Interviewer: What is the target, and where does the binder sit?

Designer: It is fructokinase, an enzyme that phosphorylates fructose. A 70-residue minibinder lays two helices across a largely helical patch of its surface. All structures and binding effects here are computed, with none measured in a laboratory.

Interviewer: The target sequence is MNTPEITEALDALRARMVPGRRTILGIAGAPGSGKSTFAAWIRQQFEPGLAVVVPMDGFHLGNAIIDGTPLRQRKGAIDTFDAGGYLSLLRRLVRRDEPVVYAPEFRRAIDEPVAASIAIPADVPLVITEGNYLLVDQEPWKEVRAQLDEVWFVDTPQALRLSRLVERHMSFGMDWAAAVAWANGPDEANAVLIQATRPAADRIIPWD

The starting binder, our first template, is SKLRKSLLKQIEGFFEFVEMFSEYAYSEVKKAIEKGKSKEEIIKKVEEYLRLLERFSKLFEELLEKFKKQ

Predicted structure:
């Protein structure tokens, strides 16, 4: 359950959904904001078979592409994603002319995207997609945004974001110094860009 | 010496986290006060931040215990 803002947003989403038409909802927010948890929570508010979550994270460039390049030190930044592939997937989801579309999923344990890991049948009326850069005012992200019916921006207190980022980095093997340095460096640089896109959101969601 | 350098690095990292977390937490509490949030809302927010800080402190104590055994 949650705040009146979240209850109102869900009510509006349900009212917007038209039988026979797919709704594609975007969830944006800075690193550590809890976008994935919120997207999963939204999906759980619908009966089985009525919603599916498609993370943008599955479109990370593979390590074979970024290893040995400057991009490695900036993994998670806007230019470390296959935005064109994501756009192509979203267009297929909008067209809804295939029995099932399969989306990639990012696997943290191996630090890689894995193809064809999420099934999106044509009869699923709600697709929830979550990602950092959905509201960026540059191509191809403008065209990504155009595929989405609405985008909600998850607002999370900076202390909570920091704690979540540090804990996550340590869970994947970083020590305290490395985890804090990453949260302050690449994560913060990405957050500055992403927070600047907040005014373009259709709704601001205070989340946890 | 290598062990000592490693310990110092972790201590520095932890106290950098505490400094930043506290600064951000206080900033958010100030914003809540400026927006006119209720006394109960403000206290709840502070309690949440204290619980998080306590959790991270416990994680660091576990690290120190590992260093004691080396």

What does F21Y do?

Designer: The binder's Phe21, in helix 1, rests on the target's Ala159 and Ser163. The substitution is predicted to be very damaging. No reliable pose emerges, perhaps because this spot has no room for an added hydroxyl.

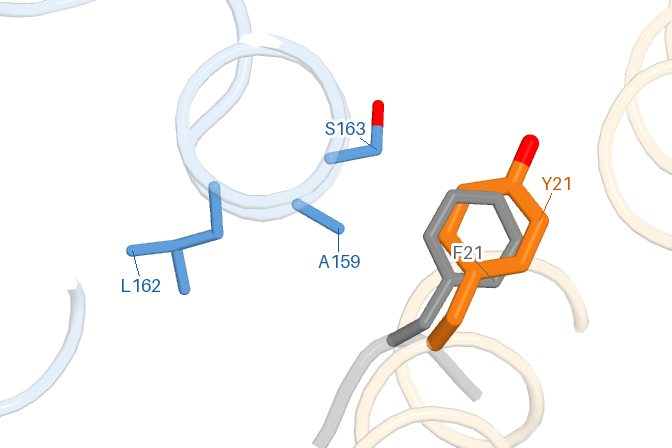
F21Y near the target's Ala159, Leu162 and Ser163, with the old side chain gray, the new one orange and target residues blue. In every panel, a dashed line is a polar contact in that particular model; a bond that most other predictions lack is treated as absent in the text.

Interviewer: What about R55Y/F60M, in helix 2?

Designer: The binder's Arg55 forms a salt bridge with the target's Glu167, and Phe60 lies against the target's Trp176. Predicted binding is far weaker, and the placement is uncertain. Losing either the charge pair or the aromatic contact could be responsible.

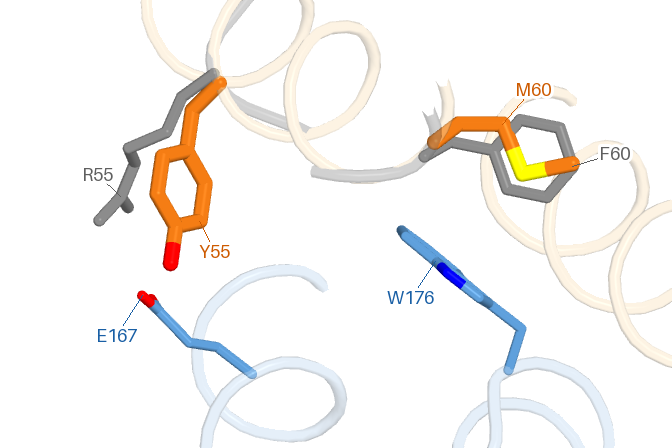
R55Y/F60M, overlaid on the template's pose, with the target's Glu167 and Trp176.

Interviewer: And F21M?

Designer: This replaces the ring over the target's Ala159 and Ser163, and the calculation strongly disfavors it. Methionine reaches only Ala159. The binder's Tyr49 loses Ala159, although its Phe17 gains the target's Val180. A flexible chain probably fills this space less well than a flat ring.

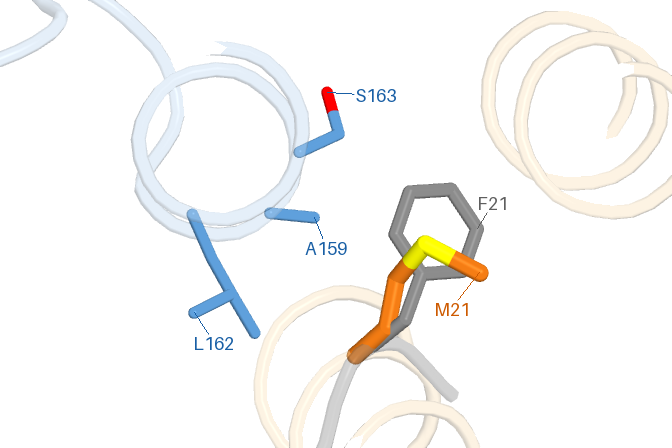
F21M with the target's Ala159, Leu162 and Ser163.

Interviewer: How does E28R fare?

Designer: The binder's Glu28 touches the target's Pro157 at one end of the site. The mutant is far inferior by the score and has no dependable pose. Charge reversal may matter, but a contact with proline doesn't explain it.

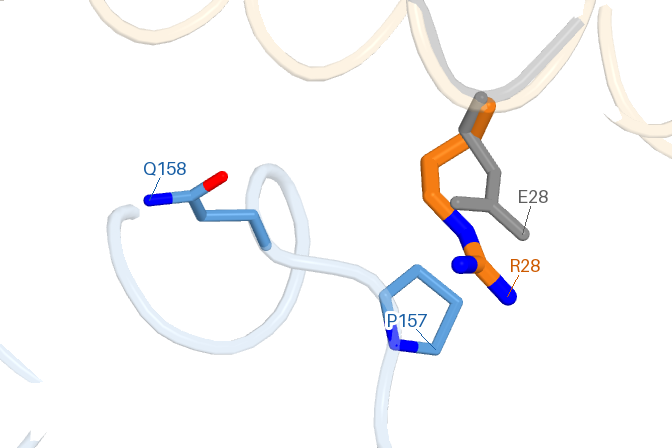
E28R, overlaid on the template's pose, with the target's Pro157 and Gln158.

Interviewer: What happens with A25D/E28M?

Designer: The binder's Ala25 just grazes the target's Ala159, while Glu28 meets Pro157. This mutant is predicted to bind much more weakly, with no clear placement. Aspartate may be awkward beside a nonpolar methyl group, though the substitutions can't be separated.

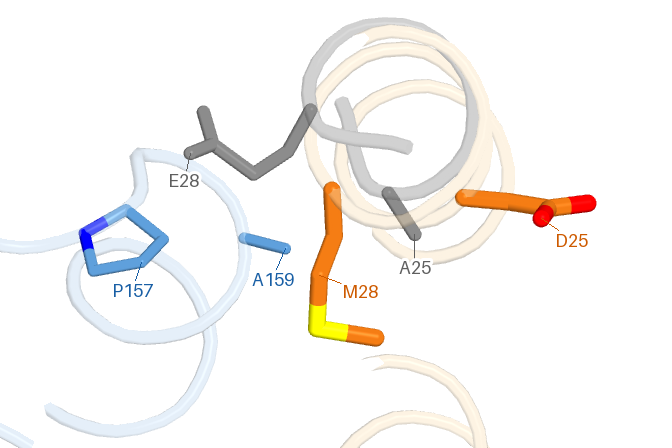
A25D/E28M, overlaid on the template's pose, with the target's Pro157 and Ala159.

Interviewer: And F21M/Y24F/F60Y?

Designer: The binder's Phe21 covers the target's Ala159 and Ser163, Tyr24 covers Gln158, Ala159 and Leu162, and Phe60 meets Trp176. Together the substitutions are predicted to be severely damaging, and the pose is unresolved. F21M does poorly alone, so we learn little about the other two.

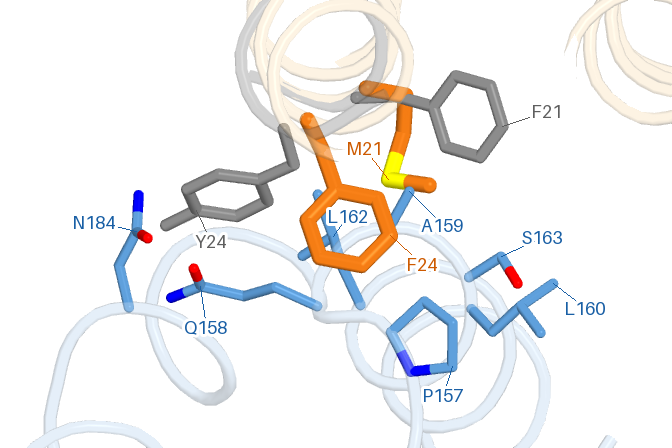
Y24F and F21M, overlaid on the template's pose, with the target's Pro157 to Leu160, Leu162, Ser163 and Asn184.

Interviewer: What does A25M do?

Designer: The binder's Ala25 has only that glancing contact with the target's Ala159. Predicted binding is much weaker. Methionine still hardly reaches Ala159, and the binder's Met20 loses the target's Leu162 while Leu63 gains Trp176. The added bulk may disturb how the helices sit.

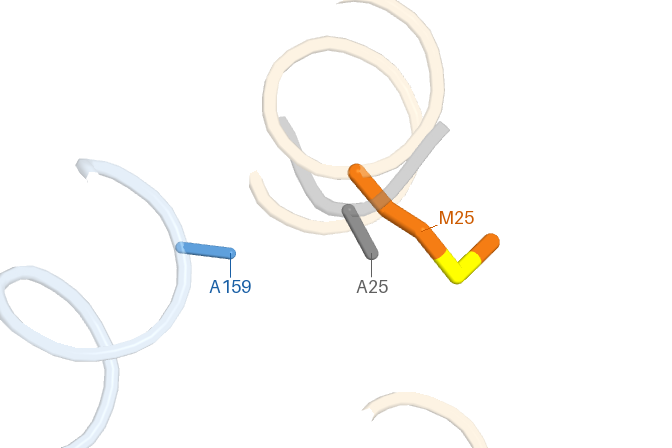
A25M with the target's Ala159.

Interviewer: What about L59M?

Designer: The binder's Leu59, in helix 2, only brushes the target's Trp176. The substitution is predicted to be advantageous, and this mutant becomes the template. Methionine settles against both Trp176 and the target's Met170, probably because its longer, unbranched chain reaches nonpolar surface that leucine misses.

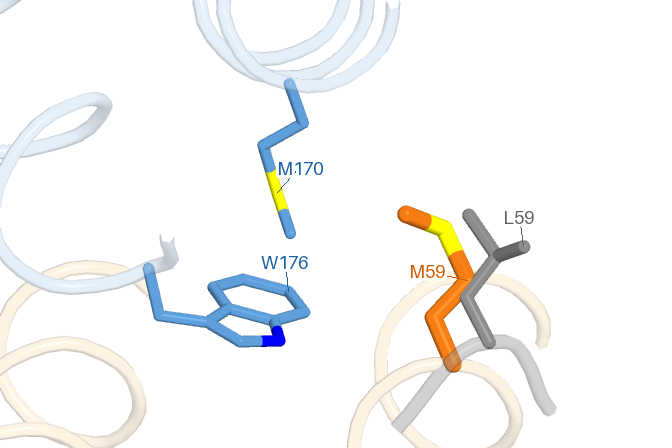
L59M with the target's Met170 and Trp176.

Interviewer: How does Y24T compare with that template?

Designer: The binder's Tyr24 spans the target's Gln158, Ala159 and Leu162. The mutant is inferior by the score. Threonine keeps the first two but misses Leu162, suggesting that the ring's reach matters. The binder's Glu28 gains a hydrogen bond to the Gln158 backbone, while Glu16 loses one to the target's Asn184.

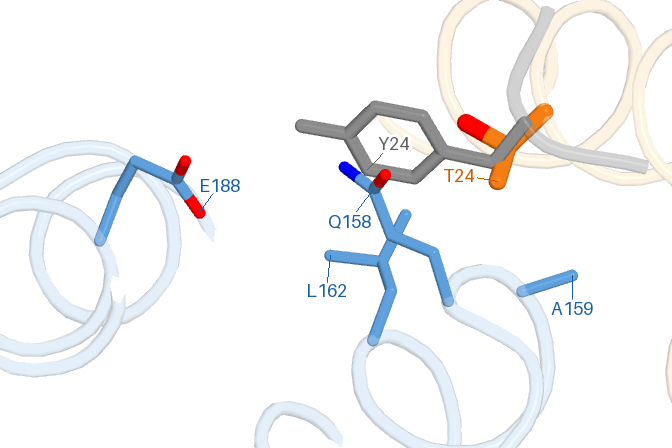
Y24T with the target's Gln158, Ala159, Leu162 and Glu188.

Interviewer: And F21R/A25G/R55H?

Designer: The binder's Phe21 contacts the target's Ala159 and Ser163, Ala25 skims Ala159, and Arg55 pairs with Glu167. The calculation heavily disfavors the combination and gives no trustworthy pose. Any of them could contribute, since arginine puts charge into a packed spot, glycine tends to loosen helices, and histidine is short and mostly neutral.

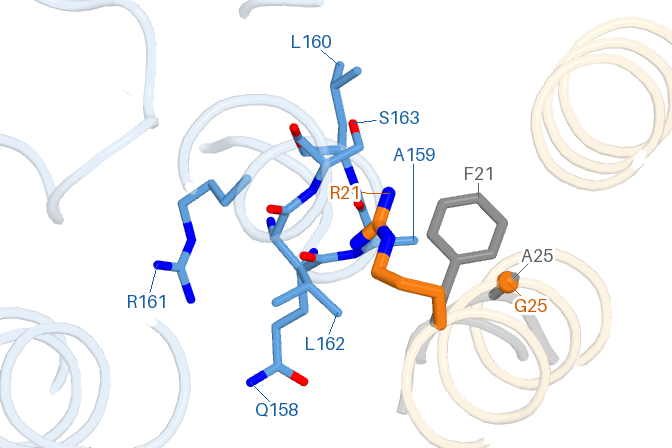
F21R and A25G, overlaid on the template's pose, with the target's Gln158 to Ser163.

Interviewer: What about F14Y?

Designer: The binder's Phe14 leans on the target's Trp176. The substitution is predicted to be tolerated, with essentially no change, so the template keeps phenylalanine. Tyrosine holds the same contact, and the binder's Tyr49 picks up the target's Leu160. The hydroxyl presumably finds room here.

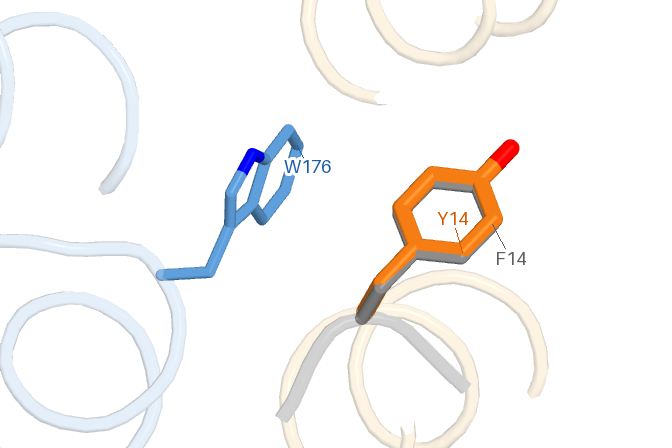
F14Y with the target's Trp176.

Interviewer: What happens with E16D/F21Q?

Designer: The binder's Glu16 touches the target's Val180 and hydrogen-bonds to Asn184, while Phe21 sits on Ala159 and Ser163. Predicted binding is weaker. The shorter aspartate makes no lasting contact, and glutamine touches Ala159 and bonds to its backbone. The pose moves, so the binder's Gly13 backbone bonds to Asn184 and Phe14 gains Ala177 and Val180, but Lys9 loses Ala177 and Gln10 loses Asp175. The new contacts apparently don't make up for the old.

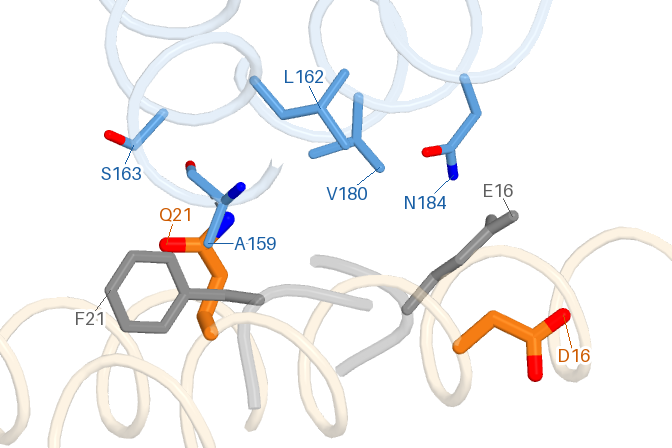
E16D/F21Q with the target's Ala159, Leu162, Ser163, Val180 and Asn184.

Interviewer: And F21W/E28L?

Designer: These replace the binder's Phe21, on the target's Ala159 and Ser163, and Glu28, on Pro157. The mutant is predicted to bind far more weakly, and its position is unsettled. Tryptophan may be too large, or losing the acid may hurt.

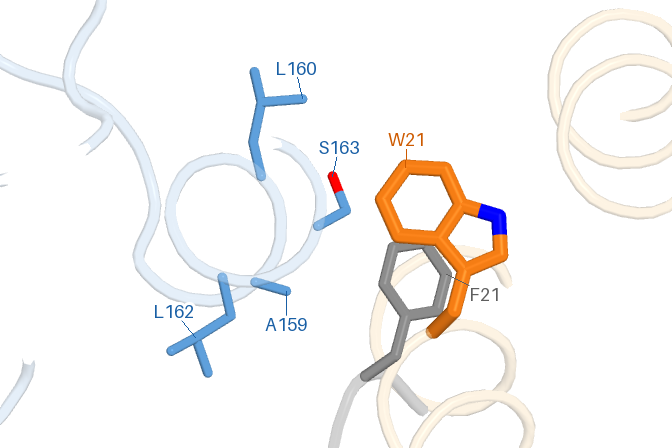
F21W with the target's Ala159, Leu160, Leu162 and Ser163.

Interviewer: How does Y24N/M59S/F60Y fare?

Designer: The binder's Tyr24 lies over the target's Gln158, Ala159 and Leu162, Met59 over Met170 and Trp176, and Phe60 against Trp176. By the score, this mutant is greatly inferior. Asparagine misses Leu162, serine loses Met170, and both serine and the new tyrosine scarcely reach Trp176. Thinner packing at both ends is the likely cause.

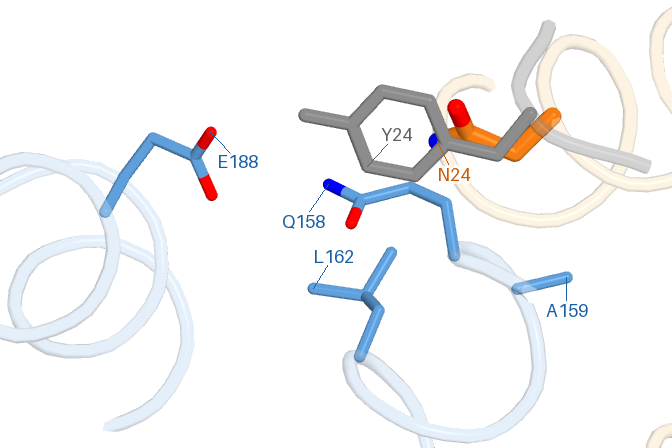
Y24N with the target's Gln158, Ala159, Leu162 and Glu188.

Interviewer: What about Q10N/L63K?

Designer: The binder's Gln10 touches and hydrogen-bonds to the target's Asp175, and also bonds to the backbone of Trp176 and Ala177. Leu63 is only marginally in contact with Trp176. The calculation favors the pair, which enters the template. Asparagine keeps just the Trp176 backbone bond, the new lysine stays marginal, and the binder's Lys9 loses its packing on Ala177. The contacts don't explain the gain, and neither substitution can be credited alone.

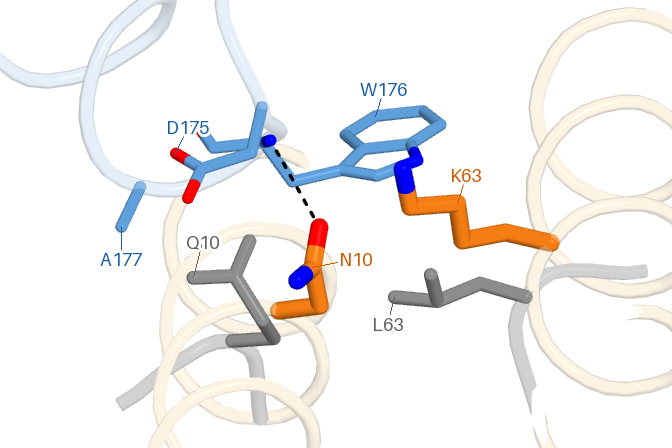
Q10N/L63K with the target's Asp175, Trp176 and Ala177.

Interviewer: And N10A?

Designer: The binder's Asn10 makes that bond to the target's Trp176 backbone. Alanine is predicted to be highly damaging and leaves no convincing pose. A methyl group can't hydrogen-bond, so the amide, which glutamine also has, probably anchors this end.

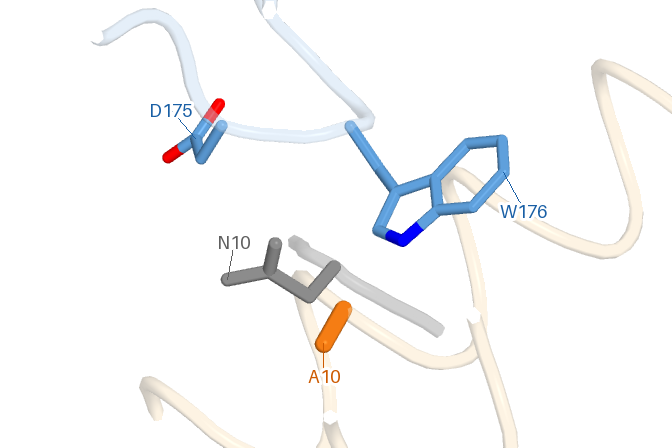
N10A with the target's Asp175 and Trp176.

Interviewer: What does K9R/F14L/F17I do?

Designer: The binder's Lys9 now only grazes the target's Ala177. Phe14 meets Trp176, and Phe17 nestles among Leu162, Ser163, Val166 and Trp176. Predicted binding is far weaker, without a reliable pose. Smaller aliphatic chains plausibly underfill the center of the interface, though no substitution is isolated.

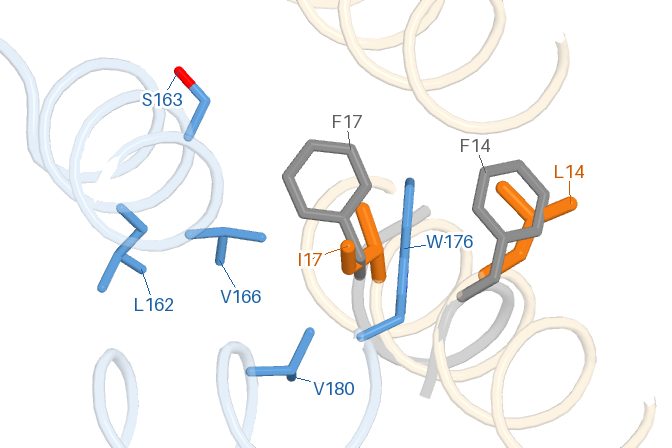
F14L and F17I with the target's Leu162, Ser163, Val166, Trp176 and Val180.

Interviewer: And K9R/M20I/E28D?

Designer: The binder's Lys9 skims the target's Ala177, Met20 contacts Leu162 and Asn184, and Glu28 touches Pro157. This mutant is predicted to bind more tightly and becomes the template. Arginine forms a salt bridge with the target's Asp175 and rests on Ala177, while isoleucine and aspartate keep their predecessors' contacts. The new charge pair is a plausible reason, but the three share the credit.

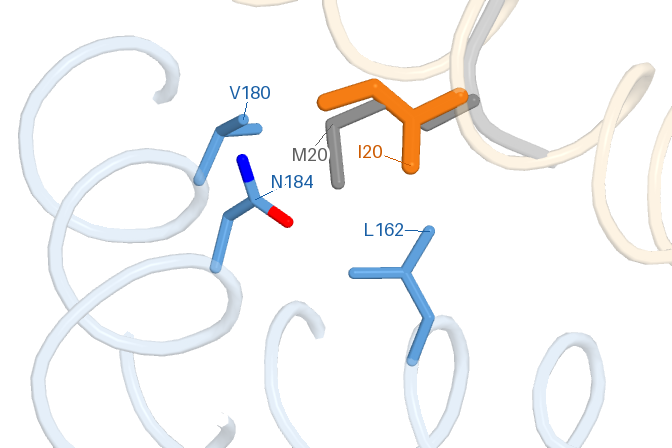
M20I with the target's Leu162, Val180 and Asn184.

Interviewer: Which design is best overall?

Designer: That last one, carrying K9R/Q10N/M20I/E28D/L59M/L63K. It is far superior to the start by the score, and its interface is modelled with confidence. Its sequence is SKLRKSLLRNIEGFFEFVEIFSEYAYSDVKKAIEKGKSKEEIIKKVEEYLRLLERFSKMFEEKLEKFKKQ

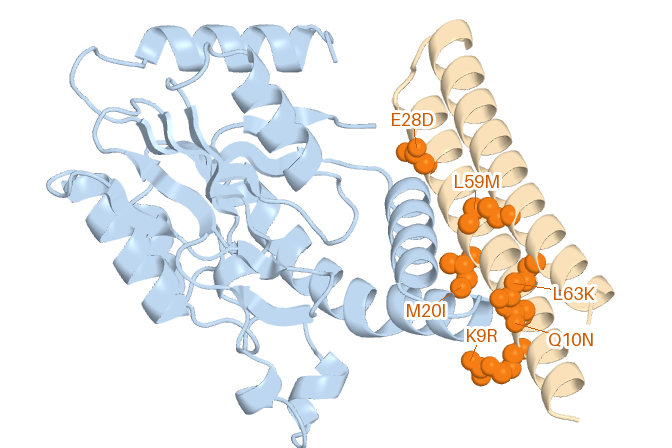
The final complex, with the target pale blue, the binder pale orange and side chains that differ from the start as orange spheres.

Interviewer: So what does this target want from a binder?

Designer: The predictions favor aromatic and nonpolar packing along the target's helices. The binder's Phe14, Phe17, Phe56, Met59 and Phe60 surround the target's Trp176, with Phe17 and Phe56 also covering Ser163 and Val166. Position 14 accepts tyrosine, and methionine is preferred to leucine at 59. Toward the other end, they favor Phe21 on the target's Ala159 and Ser163, a long aromatic Tyr24 reaching Leu162, and a small Ala25.

Around the rim, the favored design has an amide at binder position 10 for the target's Trp176 backbone, arginines at 9 and 55 for Asp175 and Glu167, and an acid at 28 beside Pro157. The evidence for the arginines comes only from combined substitutions.

The calculations argue against replacing Phe21, shortening Tyr24, enlarging Ala25, removing the amide at 10 or putting a positive charge at 28. Less directly, they also warn against thinning the packing around the target's Trp176.